User: The target is the Ig-like V-type domain of rabbit T-lymphocyte activation antigen CD86, and the binder is a nanobody. Both chains are numbered straight along the sequence shown.
Target sequence: NKTADLPCQFTNSQSRSLSELVVFWQDQERLVLYELFLGREKPDNVDPKYIGRTSFDQESWNLQLHNVQIKDKGVYQCFVHHRGAKGLVPIYQMN
Starting nanobody: EVQLVESGGGLVQAGGSLRLSCVASGITHFGNPMAWYRQPPGNERDWVATIIGSNNLYADSVKGRFTVSRDNAKNTLYLQMNSLEPEDTATYYCWDYFGKIWGQGTLVTVSS

Predicted structure:
């Protein structure tokens, strides 16, 4: 019943549309929570423990994790790619 | 501890093909983003390709010629390089975004 916000402190300084972006979230065991590939959500790679539990806020760049349990404590990372980037740009965070 | 070991480099003539391998150890789940970078002689490392889940990203200079792939059962990342050109000459490194770990590199030399 509780929801945690997992911020991705990516600054979209060039006001890029989501169709130009790749956003990817993993937990500390390298399990995928969320993937947005060039504007399209990709649920096929999401680990079963996170299916149906995430919502992405396009304005804040926060990923919301729903139905939080004690076992969800840990380190989460987001990764962002945009046109002109040299690969993925990791953005680290703690929850 | 995560370690990355590249192999498969060598001397190849222009127009040829080569497949590089990067074996990862110490990783329990090999589905996270990984990449290939290259460092031409006397230059900085340049991004080549990234694999994210089921998706691949490529630098413009290699698009259509290189293919990144992975075999999760073997914890191995591959880079298939086709239609090689002399400007592809470089030491190729694999990169684990999550662990921030570089491999030791494998040298590719493309002769004209």
């Amino acid at each position: 019943n509780k929801t945690a916000d997992l911020p991705c402190q990516f600054t979209n300084s060039q006001s890029r549309s989501l169709s130009e972006l790749v956003v990817f979230w993993q937990d500390q065991e390298r399990l995928v929570l969320y993937e947005l590939f060039l504007g399209r959500e990709k649920p096929d790679n999401v680990d079963p423990k996170y299916i149906g539990r995430t919502s992405f806020d396009q304005e804040s760049w926060n990923l919301q994790l729903h139905n939080v349990q004690i076992k969800d404590k840990g380190v989460y990372q987001c990764f962002v790619h945009h046109r002109g980037a040299k690969g993925l740009v990791p953005i680290y965070q703690m929850n | 501890e995560v370690q990355l070991v590249e192999s498969g480099g060598g001397l190849v003539q222009a127009g040829g093909s080569l497949r590089l391998s990067c074996v990862a150890s110490g990783i329990t789940h090999f589905g996270n983003p990984m990449a290939w970078y290259r460092q031409p002689p006397g230059n900085e490392r340049d991004w080549v390709a990234t694999i994210i889940g089921s998706n691949n990203l490529y630098a413009d200079s290699v698009k259509g010629r290189f293919t990144v792939s992975r075999d999760n059962a073997k914890n191995t990342l591959y880079l298939q390089m086709n239609s090689l050109e002399p400007e592809d000459t470089a030491t190729y490194y694999c990169w684990d975004y999550f662990g921030k770990i570089w491999g030791q590199g494998t040298l590719v030399t493309v002769s004209s």
Structures and outcomes alike are computed, judged from modelled complexes and how favorable their interfaces look, so whether any design really binds is unknown. The first round makes two swaps in the starting design: asparagine 55 to serine in CDR2 and glycine 99 to asparagine in CDR3. How does it fare?

Reply: Computed binding stays about level, so the starting design remains the running best. Its Asn55 hydrogen-bonds to the target's Glu35 and lies against Phe37. Ser55 keeps both contacts and adds a hydrogen bond to the target's Lys42. At position 99, glycine and asparagine alike only graze the target's Arg30. Elsewhere, the binder's Ser54 gains a hydrogen bond to Lys42, while its Asp96 loses a salt bridge with Arg30. A likely reading is that these polar gains and losses roughly cancel. Serine, like asparagine, is small and polar enough to serve here.

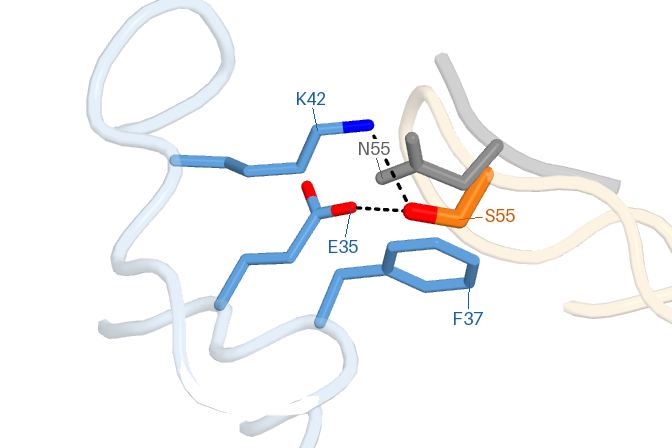
Asparagine 55 to serine, with the old side chain in gray, the new one in orange and the target's Glu35, Phe37 and Lys42 in blue. The close-ups each come from a single predicted structure, whose polar contacts are dashed; the description keeps to bonds found in a majority of the models.

User: Next, from the same starting design, glycine 31 to asparagine in CDR1 comes together with phenylalanine 98 to tryptophan in CDR3. What happens?

Reply: The pair is predicted to improve binding, and both swaps are carried forward in a new running best. Gly31 only brushes the target's Phe24 and Gln26. With Asn31, the backbone hydrogen-bonds to Gln26 and the side chain to the backbone of Arg30. Trp98 keeps all of phenylalanine's neighbors, Asp27, Gln28, Arg30, Gln77 and Phe79, and reaches Gln26 too. Some contacts go: the binder's Asn32 loses its hydrogen bond to Arg30, and Leu57 leaves Val22. The larger aromatic ring and the added polar side chain probably both suit this surface, but the round cannot divide the credit.

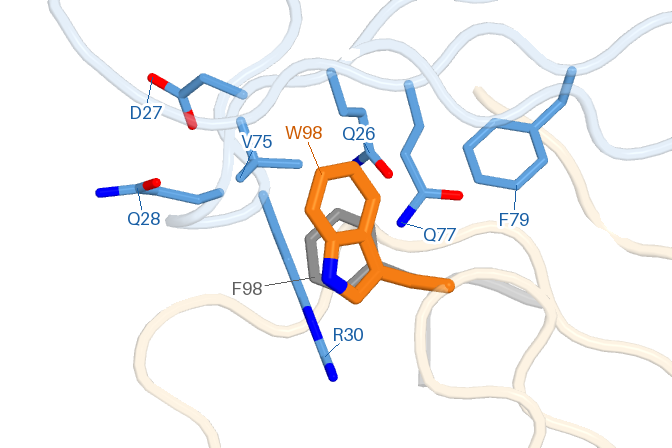
Phenylalanine 98 to tryptophan, drawn with the target's Gln26, Asp27, Gln28, Arg30, Val75, Gln77 and Phe79.

User: Now two swaps in CDR2: isoleucine 52 to phenylalanine and serine 54 to isoleucine. Does the running best hold?

Reply: It does, because this pair is predicted to impair binding. Ile52 sits against the target's Val22, Phe24 and Leu88. Phe52 keeps the first two but trades Leu88 for Glu35 and Phe37. Ser54 hydrogen-bonds to Glu35 through both backbone and side chain, and to Lys42 through its side chain; Ile54 has only a backbone hydrogen bond to Asn45. The whole pose shifts as well, and the binder's Pro33 leaves Phe79. One plausible cause is that isoleucine's greasy side chain cannot replace serine's hydrogen bonds, though the two swaps are not separated.

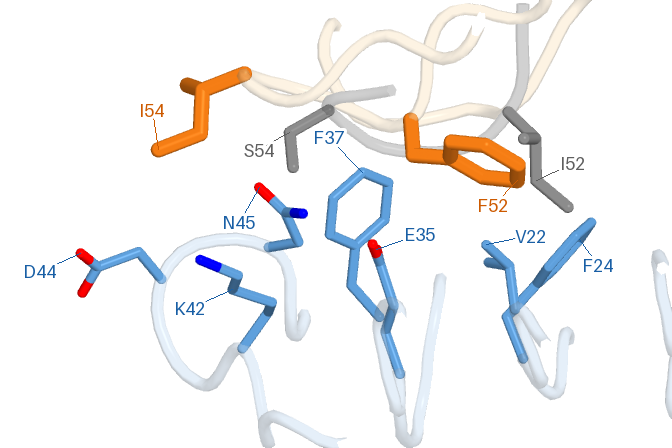
Isoleucine 52 to phenylalanine and serine 54 to isoleucine, with the target's Val22, Phe24, Glu35, Phe37, Lys42, Asp44 and Asn45.

User: What about a single swap in CDR3, lysine 100 to arginine?

Reply: There is no real change in computed binding, and the running best stays as it was. Neither Lys100 nor Arg100 has a steady contact with the target. The only difference listed is a small one elsewhere, where the binder's His29 moves off the target's Glu29. Both side chains are long and positively charged, so a neutral result is unsurprising at a position that takes so little part in the interface.

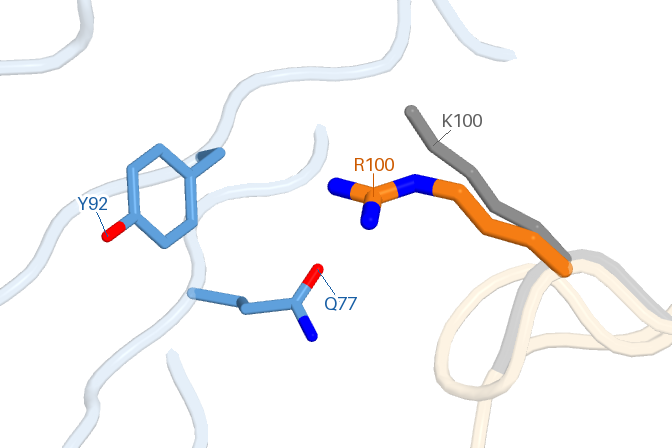
Lysine 100 to arginine, shown near the target's Gln77 and Tyr92.

User: The next round returns to CDR1, with asparagine 32 to aspartate alone. Better or worse?

Reply: Better: this swap is predicted to improve binding, and Asp32 joins Asn31 and Trp98 in the new running best. Asn32 merely rests against the target's Arg30, whereas Asp32 forms a salt bridge with it. In CDR2, the binder's Leu57 also settles against Val22 and Phe37, and the framework residue Trp47 regains His81. Since nothing else was changed, the gain belongs to this swap. The likely reason is simple charge pairing, a negative side chain facing a positive one.

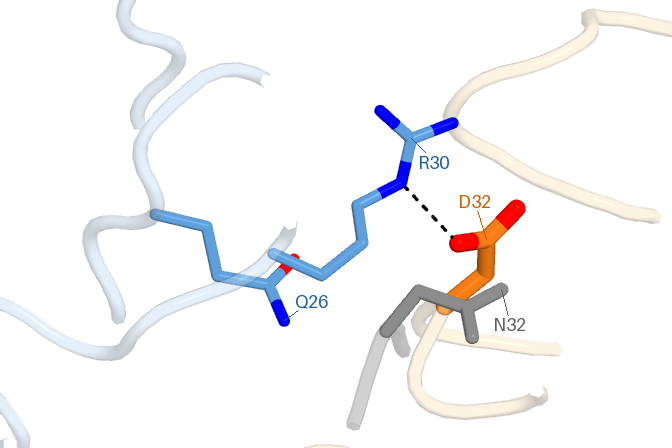
Asparagine 32 to aspartate, with the target's Gln26 and Arg30.

User: With that as the running best, serine 54 becomes alanine in CDR2 and tyrosine 97 becomes lysine in CDR3. How does the pair do?

Reply: Computed binding falls sharply, and neither swap is kept. The model gives no dependable placement for this variant, so its new contacts cannot be read. What was at stake is clear. Ser54 hydrogen-bonds to the target's Glu35, Lys42 and Asn45, while Tyr97 lies against Phe79 and Leu88 and hydrogen-bonds to Leu88's backbone. Lysine's positive charge may be a poor match for that greasy patch, but alanine also gives up serine's side-chain hydrogen bonds, and the damage cannot be assigned to either one.

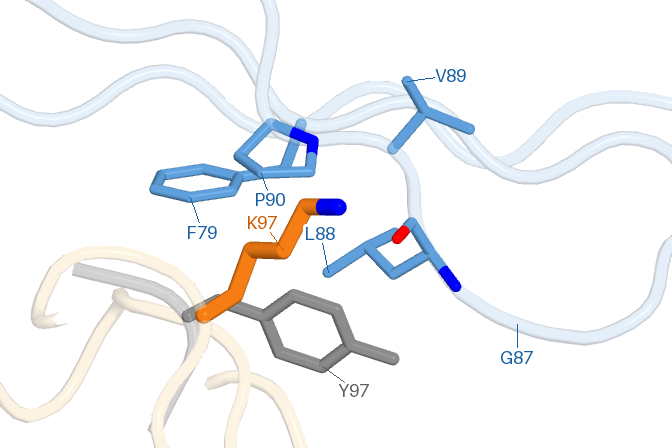
Tyrosine 97 to lysine, the variant laid onto the earlier design's pose, with the target's Phe79, Gly87, Leu88, Val89 and Pro90.

User: Asparagine 31 was introduced alongside another swap. What if it alone becomes threonine?

Reply: Threonine is predicted to impair binding, so Asn31 stays. The backbone at position 31 still hydrogen-bonds to the target's Gln26, but the side-chain hydrogen bond to the backbone of Arg30 disappears. No other contact changes are listed. The lost hydrogen bond is therefore the likeliest explanation: threonine is polar too, but in this model its shorter side chain does not make the same contact.

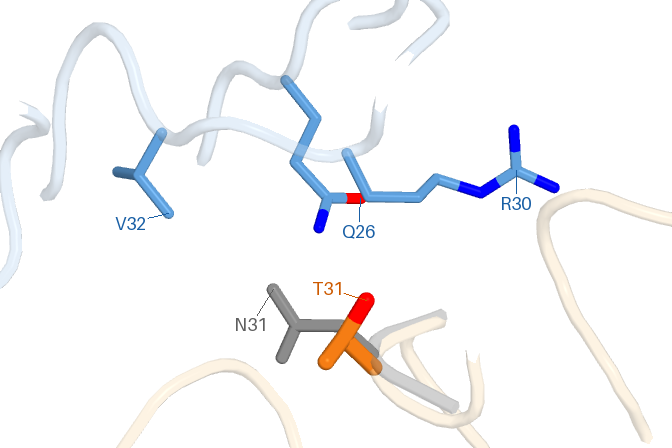
Asparagine 31 to threonine, with the target's Gln26, Arg30 and Val32.

User: Then a pair spanning two loops: aspartate 32 to glycine in CDR1 and tyrosine 97 to methionine in CDR3. What do the predictions say?

Reply: They show a large drop in computed binding, and the running best is unchanged. Gly32 has no side chain to pair with the target's Arg30, and only skims Gln26. Met97 moves to Pro90, giving up Phe79, Leu88 and the hydrogen bond to Leu88's backbone. Nearby, the binder's Asn31 loses its bond to Arg30's backbone, and Ser54 loses its bonds to Glu35. Losing the salt bridge probably contributes, but how much comes from methionine is unresolved.

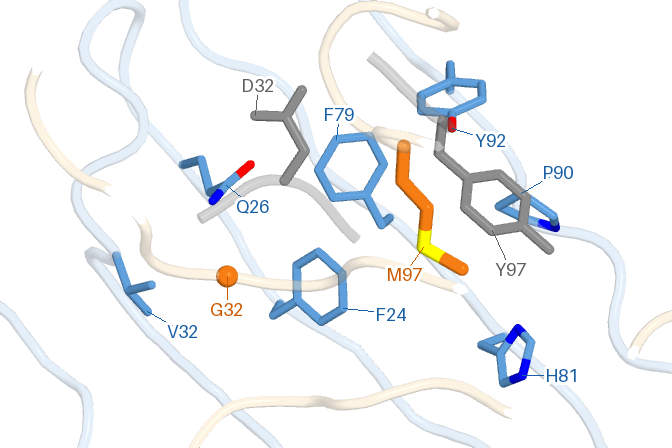
Tyrosine 97 to methionine and aspartate 32 to glycine, with the target's Phe24, Gln26, Val32, Phe79, His81, Pro90 and Tyr92.

User: Here position 97 is tested alone, tyrosine to glycine. Is the aromatic ring needed?

Reply: Apparently not in this model: computed binding is about the same, and the running best keeps Tyr97. Gly97 has only faint contact with the target's Gln77 and Phe79. Tyrosine's contacts with Phe79 and Leu88 vanish, along with its hydrogen bond to Leu88's backbone, and the binder's Trp47 moves off Gly87. Those losses would suggest a penalty, so the contacts do not explain the neutral result. It is a useful caution that a long contact list does not prove a side chain essential.

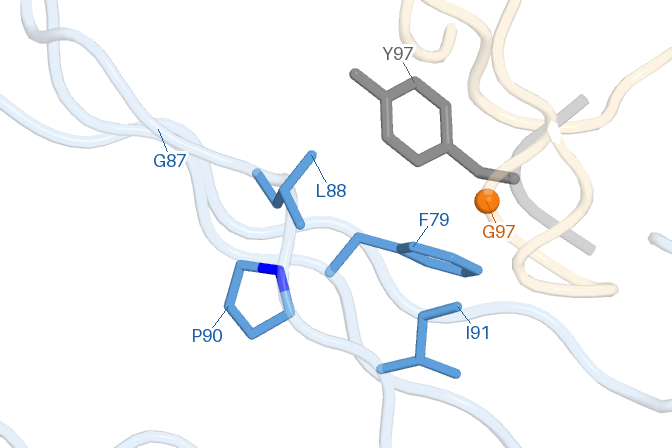
Tyrosine 97 to glycine, with the target's Phe79, Gly87, Leu88, Pro90 and Ile91.

User: Back at position 32 in CDR1, aspartate becomes tyrosine. Can an aromatic ring do the job there?

Reply: Not according to the prediction: computed binding goes down by a large margin, and Asp32 remains. Tyr32 lies against the target's Arg30 and hydrogen-bonds to Glu29's backbone, but the salt bridge is gone. The pose shifts, and the binder's Asn31 loses both its hydrogen bonds, to Gln26 and to Arg30's backbone. Pro33 gains Gln26 and Val32 as neighbors, without rescuing the result. Tyrosine is bulky and uncharged, so it probably cannot replace aspartate's pairing with arginine.

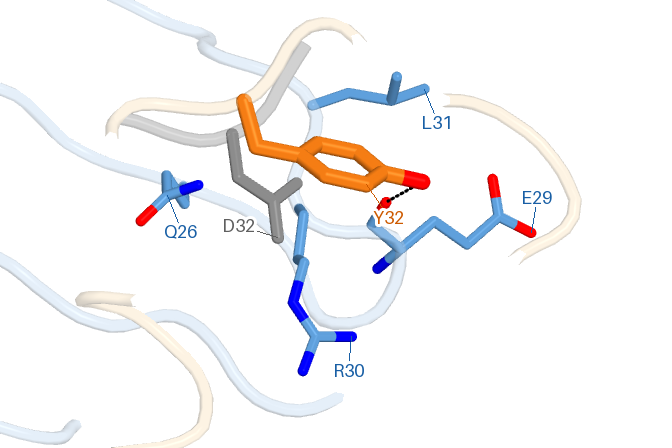
Aspartate 32 to tyrosine, the old binder laid onto the new pose, with the target's Gln26, Glu29, Arg30 and Leu31.

User: The same aspartate 32 to tyrosine is tried again, now with leucine 57 to glutamine in CDR2. Does the companion alter the picture?

Reply: The pair is still far below the running best in predicted binding, so neither swap is adopted. Tyr32 again rests on the target's Arg30 without a salt bridge. Leu57 touches Val22, Phe37 and His81; Gln57 retains only Phe37. The pose shifts here too, and Asn31 again loses both hydrogen bonds. Glutamine is more polar than leucine and probably suits this greasy contact less well. Yet tyrosine alone already brings a large loss, so glutamine's own effect stays hidden.

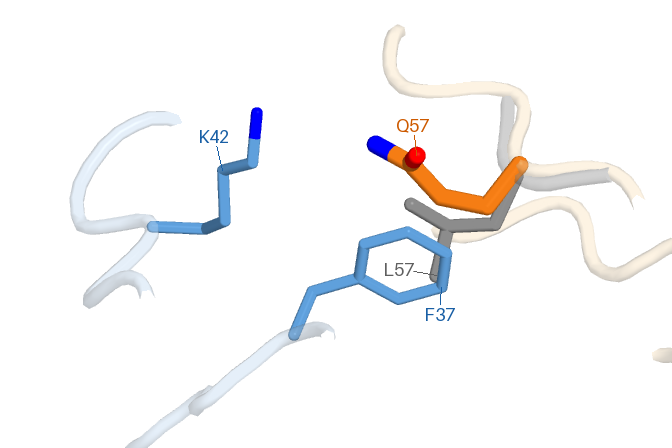
Leucine 57 to glutamine, the old binder laid onto the new pose, with the target's Phe37 and Lys42.

User: Next, aspartate 32 goes back to asparagine, and glycine 53 in CDR2 becomes proline. How does that compare?

Reply: This pair is predicted to impair binding, and the running best stands. Asn32 hydrogen-bonds to the target's Arg30 and lies against it, but forms no salt bridge. Pro53 gains contact with Phe24 and Val32, where Gly53 had only light contact with Phe24 and Glu35. Meanwhile, neighboring Ser54 loses its backbone bond to Glu35 and its side-chain bonds to Lys42 and Asn45. Asparagine was already the weaker choice at 32 when compared alone, probably because it lacks the charge; proline's share is unknown.

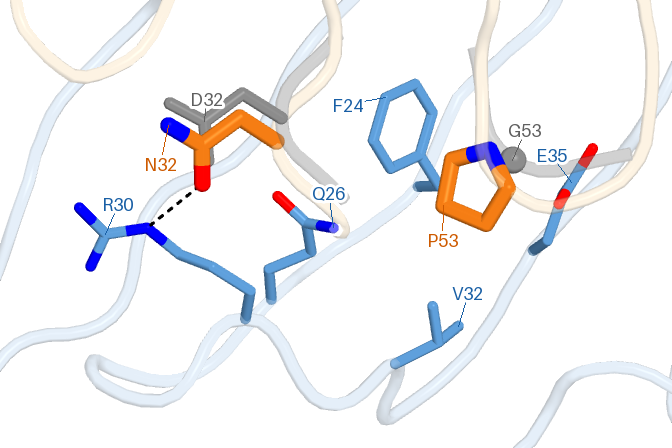
Glycine 53 to proline and aspartate 32 to asparagine, with the target's Phe24, Gln26, Arg30, Val32 and Glu35.

User: Another pair at those positions: aspartate 32 to isoleucine and glycine 53 to asparagine. Any different?

Reply: Computed binding goes down again, and the running best is untouched. Ile32 can lean on the target's Arg30 but cannot form a salt bridge with it. Asn53 does gain a hydrogen bond to Asn45's backbone. Against that, the pose shifts, the binder's Asn31 loses both hydrogen bonds, and Pro33 swaps Phe79 for Gln26. Replacing a charged group with a greasy one beside arginine is a reasonable explanation, though asparagine 53 may also play a part.

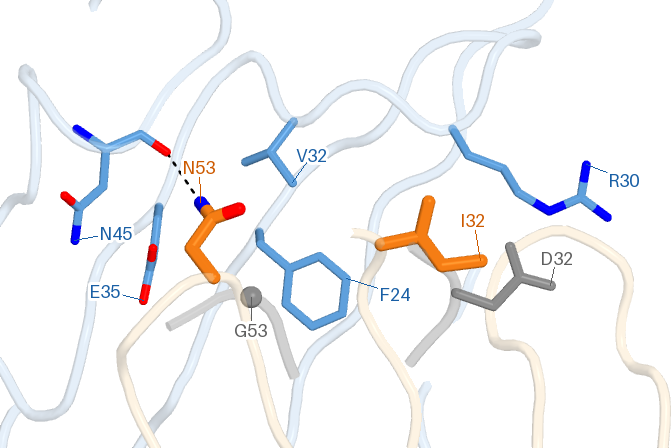
Glycine 53 to asparagine and aspartate 32 to isoleucine, with the target's Phe24, Arg30, Val32, Glu35 and Asn45.

User: Now proline 33 in CDR1 and serine 54 in CDR2 both become asparagine. What is the effect?

Reply: The effect is a large predicted loss, and both original residues stay. Pro33 nestles against the target's Phe24, Phe79 and Leu88; Asn33 keeps only Phe24. Asn54 has just a backbone hydrogen bond to Asn45, in place of Ser54's bonds to Glu35, Lys42 and Asn45. The binder's Asp96 gains a salt bridge with Arg30, which evidently does not make up the difference in the model. Polar asparagine probably fits the greasy pocket around Pro33 poorly, but the loss is shared between two untested halves.

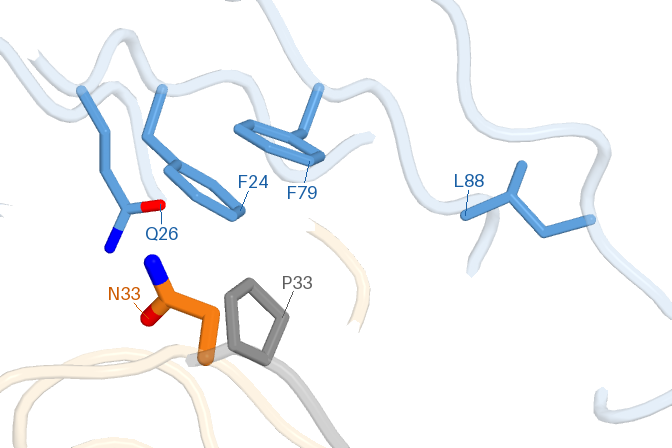
Proline 33 to asparagine, with the target's Phe24, Gln26, Phe79 and Leu88.

User: Position 55 in CDR2 returns, this time as asparagine to tryptophan. Does a large ring help?

Reply: No, it is predicted to impair binding, so Asn55 remains. In the running best, Asn55 hydrogen-bonds to the target's Glu35 and Lys42 and touches Phe37. Trp55 keeps the Glu35 bond and covers Glu35, Phe37 and Lys42, but loses the hydrogen bond to Lys42. Neighboring Ser54 also loses its backbone bond to Glu35 and its side-chain bond to Lys42. The bulky ring seems to gain surface contact at the expense of polar bonds, which may matter more beside these charged residues.

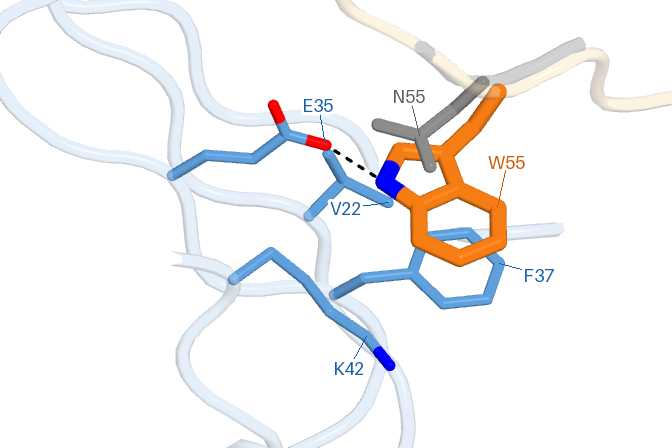
Asparagine 55 to tryptophan, with the target's Val22, Glu35, Phe37 and Lys42.

User: And tyrosine 97 to arginine, on its own in CDR3?

Reply: Computed binding drops heavily, and Tyr97 is retained. Arg97 sits against the target's Pro90, abandoning Phe79, Leu88 and the hydrogen bond to Leu88's backbone. The pose shifts: the binder's Pro33 leaves Phe24 and Phe79, and Asn31 loses its backbone bond to Gln26. Glycine was tolerated here, so missing tyrosine contacts alone are a weak explanation. A bulky positive charge beside a mostly greasy patch is the likelier problem.

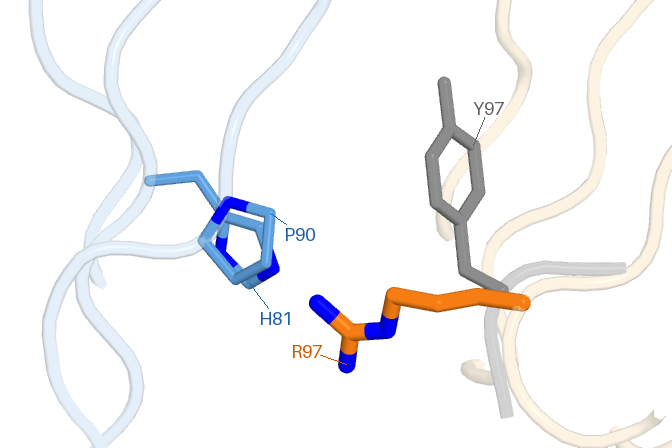
Tyrosine 97 to arginine, the old binder laid onto the new pose, with the target's His81 and Pro90.

User: Position 32 once more, aspartate to serine. Is a small polar group enough?

Reply: It falls short, with predicted binding worse than the running best. Ser32 hydrogen-bonds to the target's Arg30 and touches it, but the salt bridge at this position is lost. The binder's Asp96 picks up its own salt bridge with Arg30, yet the outcome is still worse. Trp47 also leaves His81, and Ser54 loses its backbone bond to Glu35. Serine is polar but uncharged, so it probably answers arginine's charge less well than aspartate does.

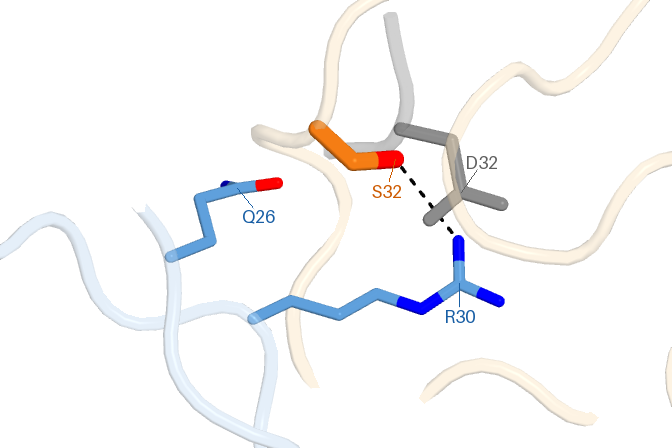
Aspartate 32 to serine, with the target's Gln26 and Arg30.

User: One more pair: leucine 57 to proline in CDR2 and tryptophan 98 to arginine in CDR3. Where does it land?

Reply: Far below the running best in predicted binding, and neither swap is accepted. The model finds no reliable placement, so the new contacts are unknown. The old ones were broad: Leu57 touches the target's Val22, Phe37 and His81, while Trp98 hydrogen-bonds to Gln26 and spreads over Gln26, Asp27, Arg30, Val75, Gln77 and Phe79. Arginine would bring a positive charge close to the target's Arg30, a plausible source of trouble, but leucine's replacement may be equally at fault.

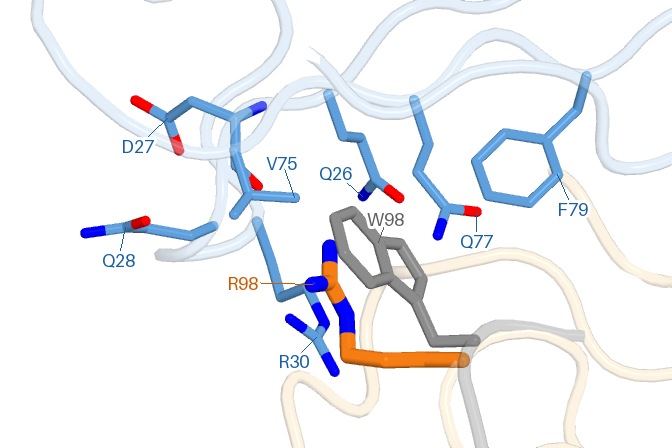
Tryptophan 98 to arginine, the variant laid onto the earlier design's pose, with the target's Gln26, Asp27, Gln28, Arg30, Val75, Gln77 and Phe79.

User: So which design finishes on top, and what sets it apart from the start?

Reply: The best is the one carrying Asn31, Asp32 and Trp98, unchanged since aspartate 32 came in. It is predicted to bind far better than the starting design, with moderate confidence in its modelled interface.
Final nanobody: EVQLVESGGGLVQAGGSLRLSCVASGITHFNDPMAWYRQPPGNERDWVATIIGSNNLYADSVKGRFTVSRDNAKNTLYLQMNSLEPEDTATYYCWDYWGKIWGQGTLVTVSS

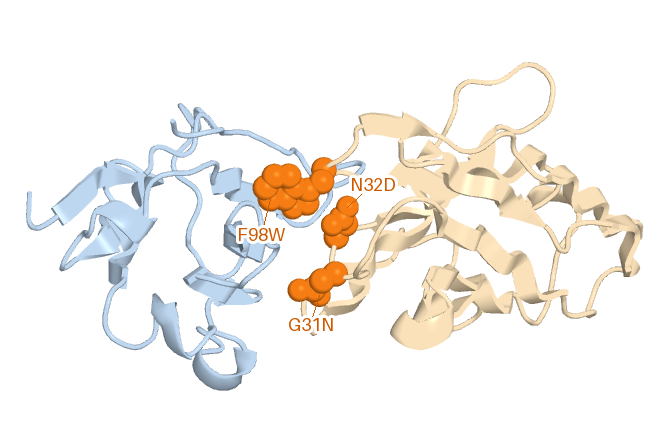
The whole final complex, with the target in pale blue, the binder in pale orange and the side chains that differ from the start as orange spheres.

User: What does this target want from a binder, then?

Reply: The predictions most clearly favor a negative charge at binder position 32, facing the target's Arg30. Aspartate beats asparagine, serine and tyrosine in single swaps, and the pairs containing glycine or isoleucine there also lose. Next door, position 31 favors asparagine, whose side chain reaches Arg30's backbone; threonine does worse.

In CDR3, a broad aromatic at 98 looks favorable, though tryptophan arrived with Asn31 and arginine was tested only beside another swap. At 97, avoid positive charge: arginine alone is heavily penalized, and lysine fails in a pair. Tyrosine fits there, but glycine does as well, so the ring is not shown to be essential.

In CDR2, position 55 favors a small polar residue near Glu35 and Lys42 over bulky tryptophan. Keeping serine at 54 is prudent, since every pair that replaces it loses. The same caution covers the greasy contacts of Pro33, Ile52 and Leu57, none of which was tested alone. Position 53 remains unresolved, and position 100 accepts lysine or arginine equally.